The target was a LytTR family transcriptional regulator from Prevotella sp. P2-180, possibly a single domain of it; LytTR domains are DNA-binding modules found in many bacterial regulators. The sequence used was: MQTNISFSTYNEMYIVDCEKVIYLEADDHYTHVHYLTGAHFMVPFGLSEVMSSVDNVLSNDSFLLRLGRKYVVNLRAVFHVNTVKQVLVLSDNHGNSYSLNLPKATLRQLIDIMSEKTAHRQV

The binder was a minibinder of 75 residues, and the starting design was: MTEEEVAVELRQLVKDAREAMRRGEDNEAKRLAQEVYKILADYGSDSEEALEIEEEADALVFEYARRQRRKRRRQ

The predicted pose of the binder on its target:
């Protein structure tokens, strides 16, 4: 299954492997791409455009969730959510961690979705 | 455009996204929510109204995510 997204300008092509992403961060018309490997680079496309490409590739199996105007986060990397301190901590398996500041309401909703249990029953 | 004019446009986008969600047009609702984020980023407002609109877009994105997870489990 392909999880790569690509972006082109006249002279450049950027290839982003969604499986490697720990989080994306908006920066005006650029997006910071942070990989689980510790690699960090920018693509000259806004976060909403990047997320549209992610959605096209991942479809119904997305582990990348948009959190407000600033971030897209890999749900598999979430280690700690603190609504009082307004902090989300992401961790990889290689000793790196990232602390993101997010509004309390956003973090509350994140806790809810990660705690959600399906109440589906056969009728 | 004034901040008020931007807020009117943003509220219309949220209204349209909610309507799409009610009709089961989840991808359209998500697309409209992404447009809300794009406009908010361009205008950079941290007003109480802009933050409320951003929270409404967040709720749409979270509801979209919940629906996609349910679809995946039913497959």
């Amino acid at each position: 299954m392909q999880t790569n997204i690509s972006f082109s300008t006249y002279n450049e092509m950027y290839i982003v492997d969604c499986e490697k992403v720990i989080y994306l961060e908006a920066d005006d018309h650029y997006t910071h791409v942070h990989y689980l490997t510790g690699a960090h680079f920018m693509v000259p496309f806004g976060l909403s455009e990047v997320m549209s490409s992610v959605d096209n590739v991942l479809s119904n199996d997305s582990f990348l969730l948009r959190l407000g105007r600033k971030y897209v986060v890999n749900l598999r990397a979430v280690f700690h959510v603190n609504t009082v301190k307004q902090v989300l901590v992401l961790s990889d398996n290689h000793g790196n961690s990232y602390s993101l500041n997010l509004p309390k309401a956003t973090l509350r909703q994140l806790i809810d979705i990660m705690s959600e249990k399906t109440a589906h029953r056969q009728v | 455009m004034t901040e008020e004019e931007v807020a009117v446009e943003l509220r219309q986008l949220v209204k349209d996204a909610r309507e799409a969600m009610r009709r089961g047009e989840d991808n359209e609702a998500k697309r409209l929510a992404q447009e809300v984020y794009k406009i908010l980023a361009d205008y950079g407002s941290d007003s109480e109204e802009a933050l409320e609109i951003e929270e409404e877009a967040d709720a749409l994105v979270f509801e979209y995510a919940r629906r996609q997870r349910r679809k995946r489990r039913r497959q």

The site on the target combines a strand and loop segment (L65, R66, L67, G68, R69) with helical surface around A105, T106, Q109, L110, I113 and E116, and extends to S48, M51 and D55 on another helix. It therefore offers greasy side chains, exposed backbone and charges of both signs. The starting design met it mainly with its second and third helices. On helix 2, K30 formed a salt bridge with the target's D55, Q34 bonded to S48 and R66, and Y37 packed on R66, G68 and R69. On helix 3, E54 held the target's R69, D58 bonded to G68 and T106, F62 sat among L65, L67, Q109, L110 and I113, and the binder's R66 packed on I113 and paired with E116. Every structure was modelled, and every effect on binding was inferred from those models and not measured. Each design was compared with the parent, the best design so far.

The first design replaced M to L at position 21, on helix 1. It was predicted to be neutral, and the parent was kept. Neither side chain had a steady contact with the target, and the swap exchanged one hydrophobic residue for another of similar size, which probably explains the small effect. The binder's R69 newly packed on the target's K117, without a visible benefit.

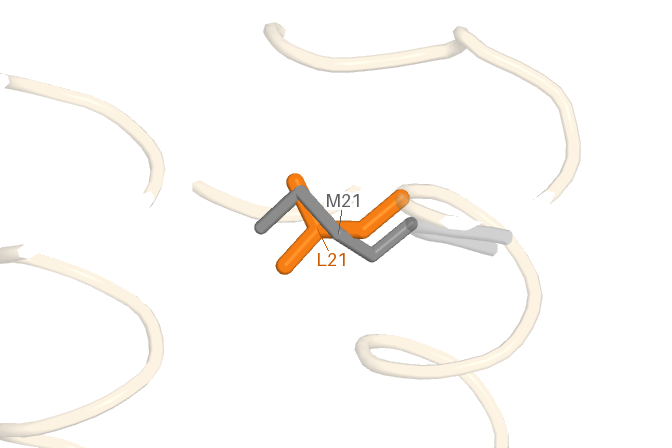
Close-up of M to L at position 21, with the old side chain in gray and the new one in orange; target residues are blue in these views, but none is close enough to be drawn here. Throughout, dashed lines are the polar contacts of just the one model drawn; the discussion ignores those that don't recur across predictions.

The next design carried N to D at position 27, near the start of helix 2. The replacement was computed to be neutral, so the parent stayed in place. Position 27 had no steady target contact before or after, and the added negative charge apparently had no close partner to help or hinder it. The binder's R69 again gained packing on K117.

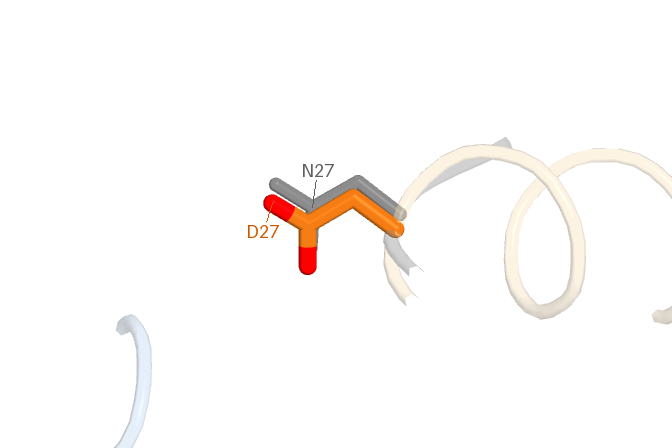
Close-up of N to D at position 27, where no target residue is close enough to be drawn.

At position 46, in the loop between helices 2 and 3, D was replaced by H. The effect was predicted to be neutral, and the parent did not change. The aspartate had only grazed the target's R69, and the histidine did the same. With so slight a contact, giving up the acid's negative charge probably cost little. Elsewhere, the binder's R72 no longer packed on D61.

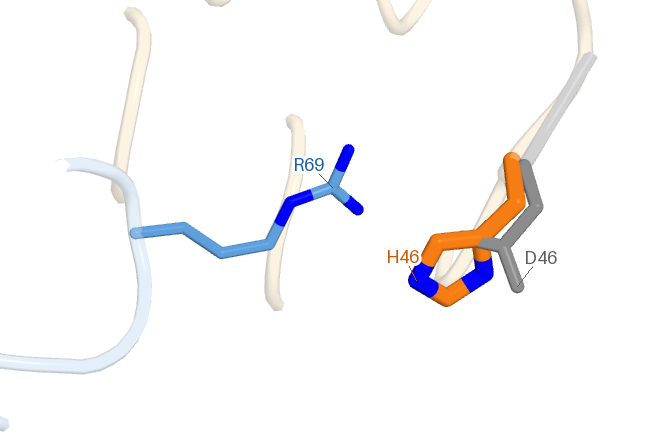
Close-up of D to H at position 46, with the target's R69.

A to D at position 65, on helix 3, was also computed to be neutral and was not carried forward. The small alanine had come only lightly against the target's L65 and I113; the aspartate packed on L65. A charged group gains little from lying against a leucine, which may be why the extra contact brought no advantage. F62 lost its packing on L110, and the binder's D42 came near the like-charged D28 of the target.

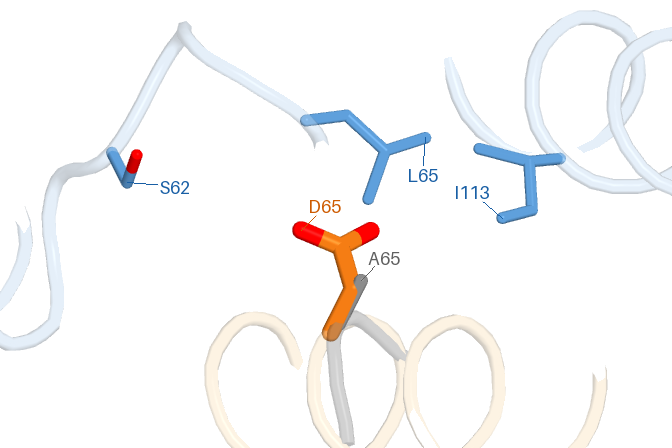
Close-up of A to D at position 65, with the target's S62, L65 and I113.

Two replacements were then made together on helix 3: A to Y at position 65 and R to L at position 66. The pair was predicted to be beneficial and became the new parent. Y65 packed on the target's L65, L75 and I113, where alanine had made only light contact. L66 kept the packing on I113 and added T118, but gave up the arginine's salt bridge with E116. The gain may reflect more hydrophobic surface against a greasy patch, although this design could not divide the credit between the two.

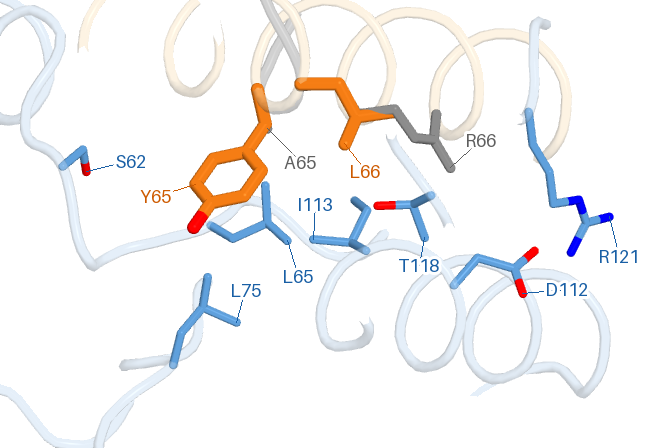
Close-up of A to Y at position 65 and R to L at position 66, with target residues including L65, L75, I113 and T118.

Q to M at position 34, in the middle of helix 2, was predicted to be deleterious, and the parent was retained. The glutamine had bonded through its backbone to S48 and through its side chain to the target's R66, while packing on M51. The methionine only packed on R66. Its side chain cannot replace the amide's hydrogen bonds, a likely reason for the loss. A new backbone hydrogen bond from L40 to the target's R69 did not make up for it.

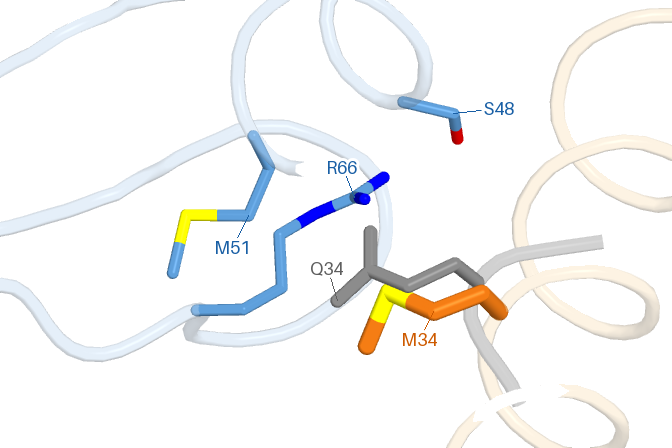
Close-up of Q to M at position 34, with the target's S48, M51 and R66.

A to D at position 41, towards the end of helix 2, was computed to be strongly unfavorable, and the parent stood. The alanine had no steady contact, and the aspartate only brushed the target's R69. Opposite charges there would be expected to help if anything, so the direct contacts do not explain the size of the drop. Packing of Q34 on M51 and of Q68 on N60 also disappeared, and the binder's R69 came close to the like-charged K117.

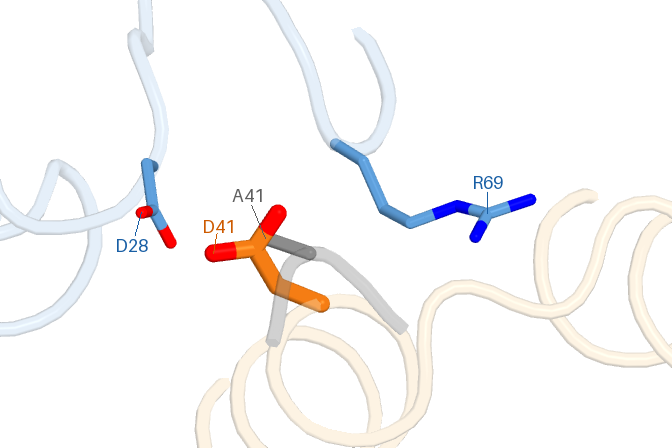
Close-up of A to D at position 41, with the target's D28 and R69.

On helix 3, E was replaced by D at position 54. This was predicted to be strongly deleterious, and the parent remained. In the parent, E54 packed on G68 and R69 of the target, formed a salt bridge with that arginine and bonded to its backbone. With aspartate, the model no longer placed the residue reliably at the interface. The charge was unchanged, so the shorter side chain is the likelier cause: it may not reach far enough to keep this set of contacts.

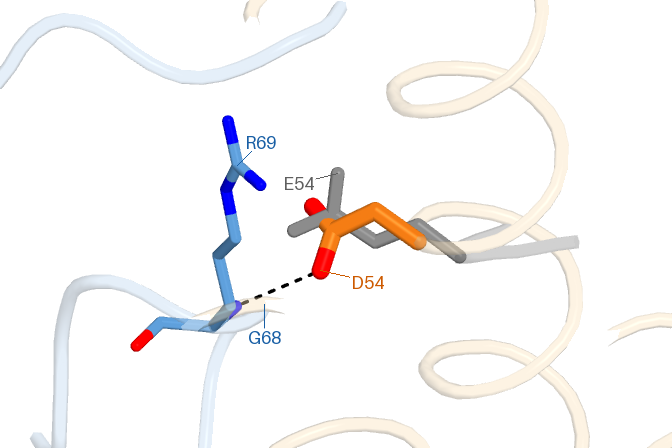
Close-up of E to D at position 54, with the target's G68 and R69.

One helical turn further on, D to N at position 58 was computed to be favorable, and this design became the parent. The aspartate had bonded to the backbone of G68 and to T106. The asparagine kept both bonds, and added a hydrogen bond to Q109 and packing against it. A neutral amide may suit this polar, uncharged spot better than an acid does. E55 also gained a backbone hydrogen bond to Q109, while Q68 lost its packing on N60.

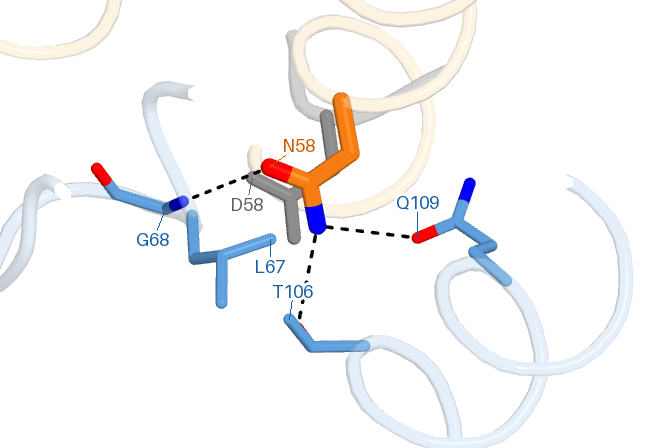
Close-up of D to N at position 58, with the target's L67, G68, T106 and Q109.

L to R at position 66 restored the starting residue there while leaving Y65 in place. It was predicted to be deleterious, and L66 was kept. Both side chains packed on I113, but the arginine did not recover its earlier salt bridge with E116. A charged side chain without that partner is probably a poorer match for isoleucine than leucine is. Contacts from Q34 to S48 and M51, and from E55 to A105, were lost as well. The result supports leucine as a useful part of the earlier pair, at least alongside Y65.

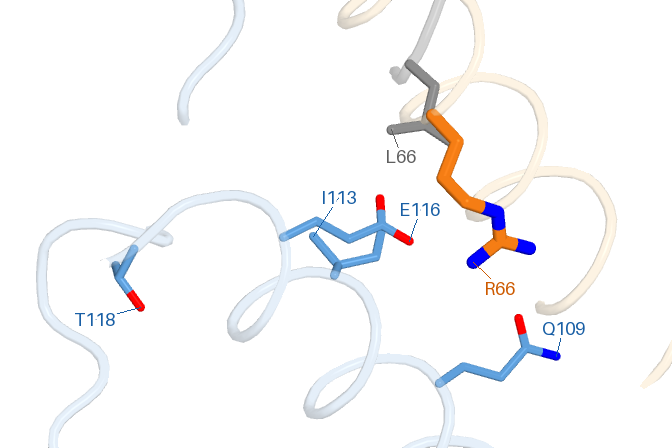
Close-up of L to R at position 66, with the target's Q109, I113, E116 and T118.

At position 51, near the start of helix 3, L was replaced by F. The design was computed to be unfavorable and the parent was unchanged. Both side chains only skimmed the target's R69, so direct contact does not account for the result; the bulkier ring may have been harder to accommodate. Q34 lost its side-chain bond to the backbone of S48, and N58 its packing on Q109.

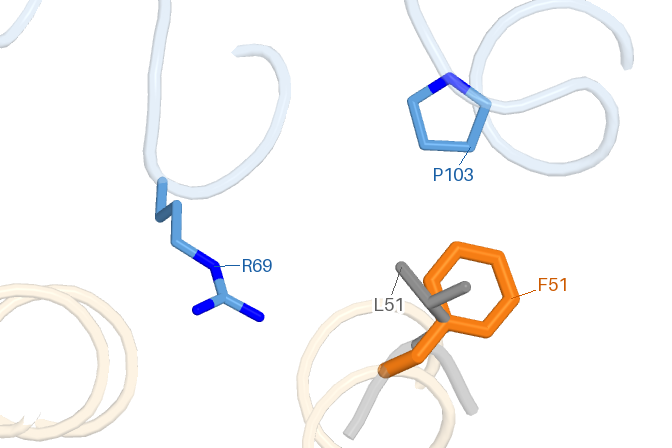
Close-up of L to F at position 51, with the target's R69 and P103.

K to P at position 38, within helix 2, was predicted to be deleterious and was not adopted. The new residue packed on S48, which the lysine had barely met, so local contact increased. Proline fits poorly inside a helix, however, and that is the probable cost. Q34 shifted too, losing its contacts with S48 and M51 and gaining a hydrogen bond to D55.

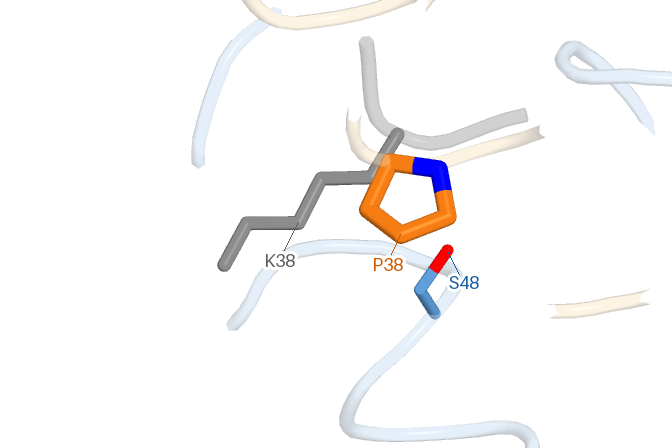
Close-up of K to P at position 38, with the target's S48.

R to Q at position 70, on helix 3, was computed to be neutral, and the parent carried on. Neither residue held a steady contact with the target, so removing the positive charge probably had little to disturb.

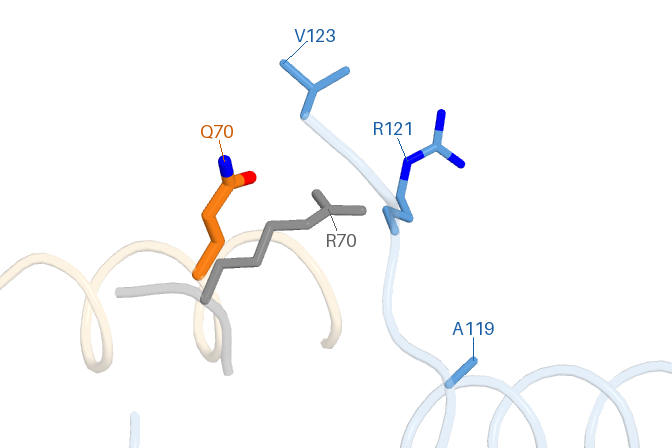
Close-up of R to Q at position 70, with the target's A119, R121 and V123.

F to L at position 62, at the center of the helix 3 contact, was predicted to be beneficial and gave a new parent. The phenylalanine had packed on L65, L67, Q109 and I113. The leucine gave up L65, took on T106 and kept the other three. A smaller hydrophobic side chain may simply fit this pocket better. On helix 2, Q34 exchanged its contacts with S48 and M51 for a hydrogen bond to D55, Y37 gained a bond to the backbone of G68, and K38 packed on S48.

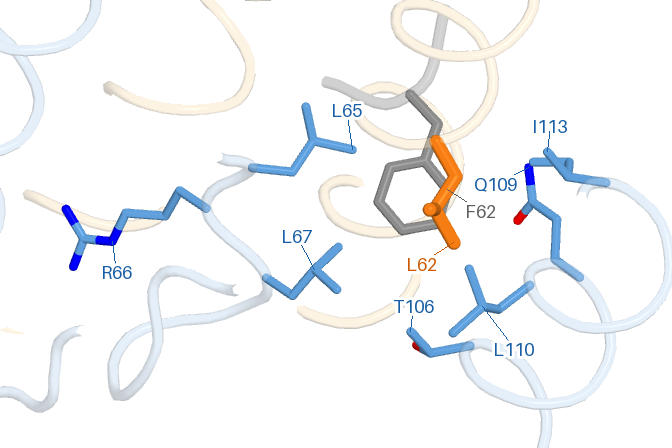
Close-up of F to L at position 62, with target residues including L65, L67, T106, Q109 and I113.

Q to N at position 34 was computed to be neutral against this parent, which was kept. The glutamine's hydrogen bond to D55 faded to a light touch with the shorter asparagine. That bond therefore seems to have contributed little, perhaps because a polar amide remained in either case. N58 gained packing on L67.

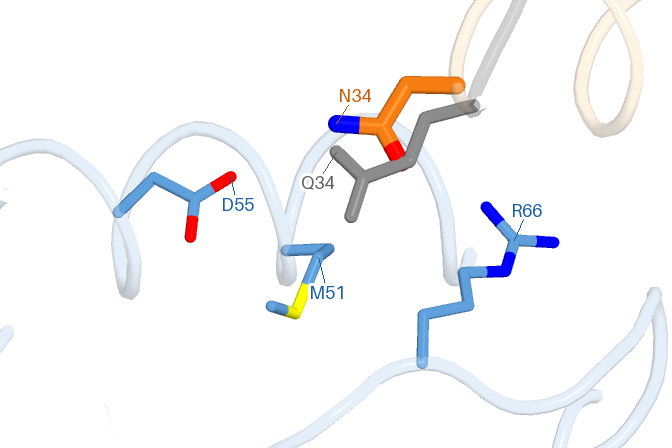
Close-up of Q to N at position 34, with the target's M51, D55 and R66.

Two helix 2 replacements were combined next: Q to R at position 34 and Y to Q at position 37. Together they were predicted to be strongly deleterious, and the parent was retained. It had Q34 bonded to D55, and Y37 packed on R66 and G68 with a bond to the backbone of G68. Neither new residue was placed with confidence. Loss of the aromatic ring at 37 may have mattered, but the two effects cannot be separated.

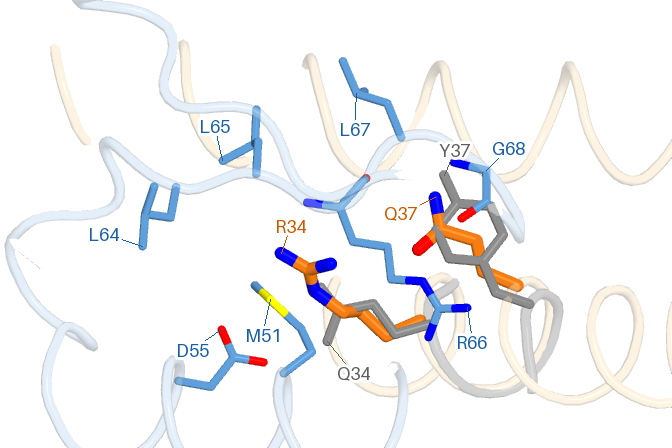
Close-up of Q to R at position 34 and Y to Q at position 37, laid onto the pose of the earlier design, with target residues including D55, R66, L67 and G68.

The best design overall was the one carrying Y65, L66, N58 and L62, and it was predicted to bind far better than the starting design. Its sequence was: MTEEEVAVELRQLVKDAREAMRRGEDNEAKRLAQEVYKILADYGSDSEEALEIEEEANALVLEYYLRQRRKRRRQ

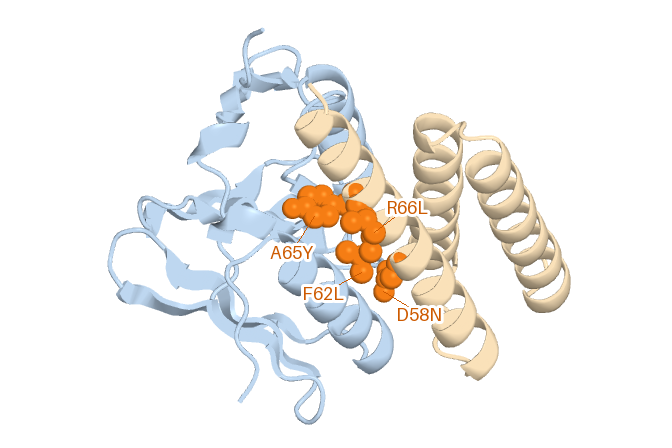
The whole final complex, with the target in pale blue, the binder in pale orange, and the side chains that differ from the start (N58, L62, Y65 and L66) as orange spheres.

Taken together, the predictions favored a binder whose third helix presents a hydrophobic face to the target's L65, L67, L75 and I113. Leucine was preferred to phenylalanine at 62 and, beside Y65, to arginine at 66. Tyrosine at 65 made broad contact, but its own share of the gain was never isolated; aspartate there brought nothing. Next to this face, position 58 favored a neutral amide that reaches G68 and T106, and position 54 favored the full length of glutamate to hold the target's R69.

On helix 2, position 34 appeared to want a polar amide: glutamine and asparagine were equivalent in the final setting, while methionine was unfavorable in an earlier one. Arginine at 34 and the loss of Y37 were tested only together, so the case for keeping the tyrosine is suggestive. K30, which paired with D55, and L40 and S45, which met the target's R69, were never varied. The predictions advised against proline at 38, an acid at 41 and phenylalanine at 51, even though these positions touched the target little or not at all in their parents. The single replacements tried at 21, 27, 46 and 70 made no clear difference, which suggests some freedom there.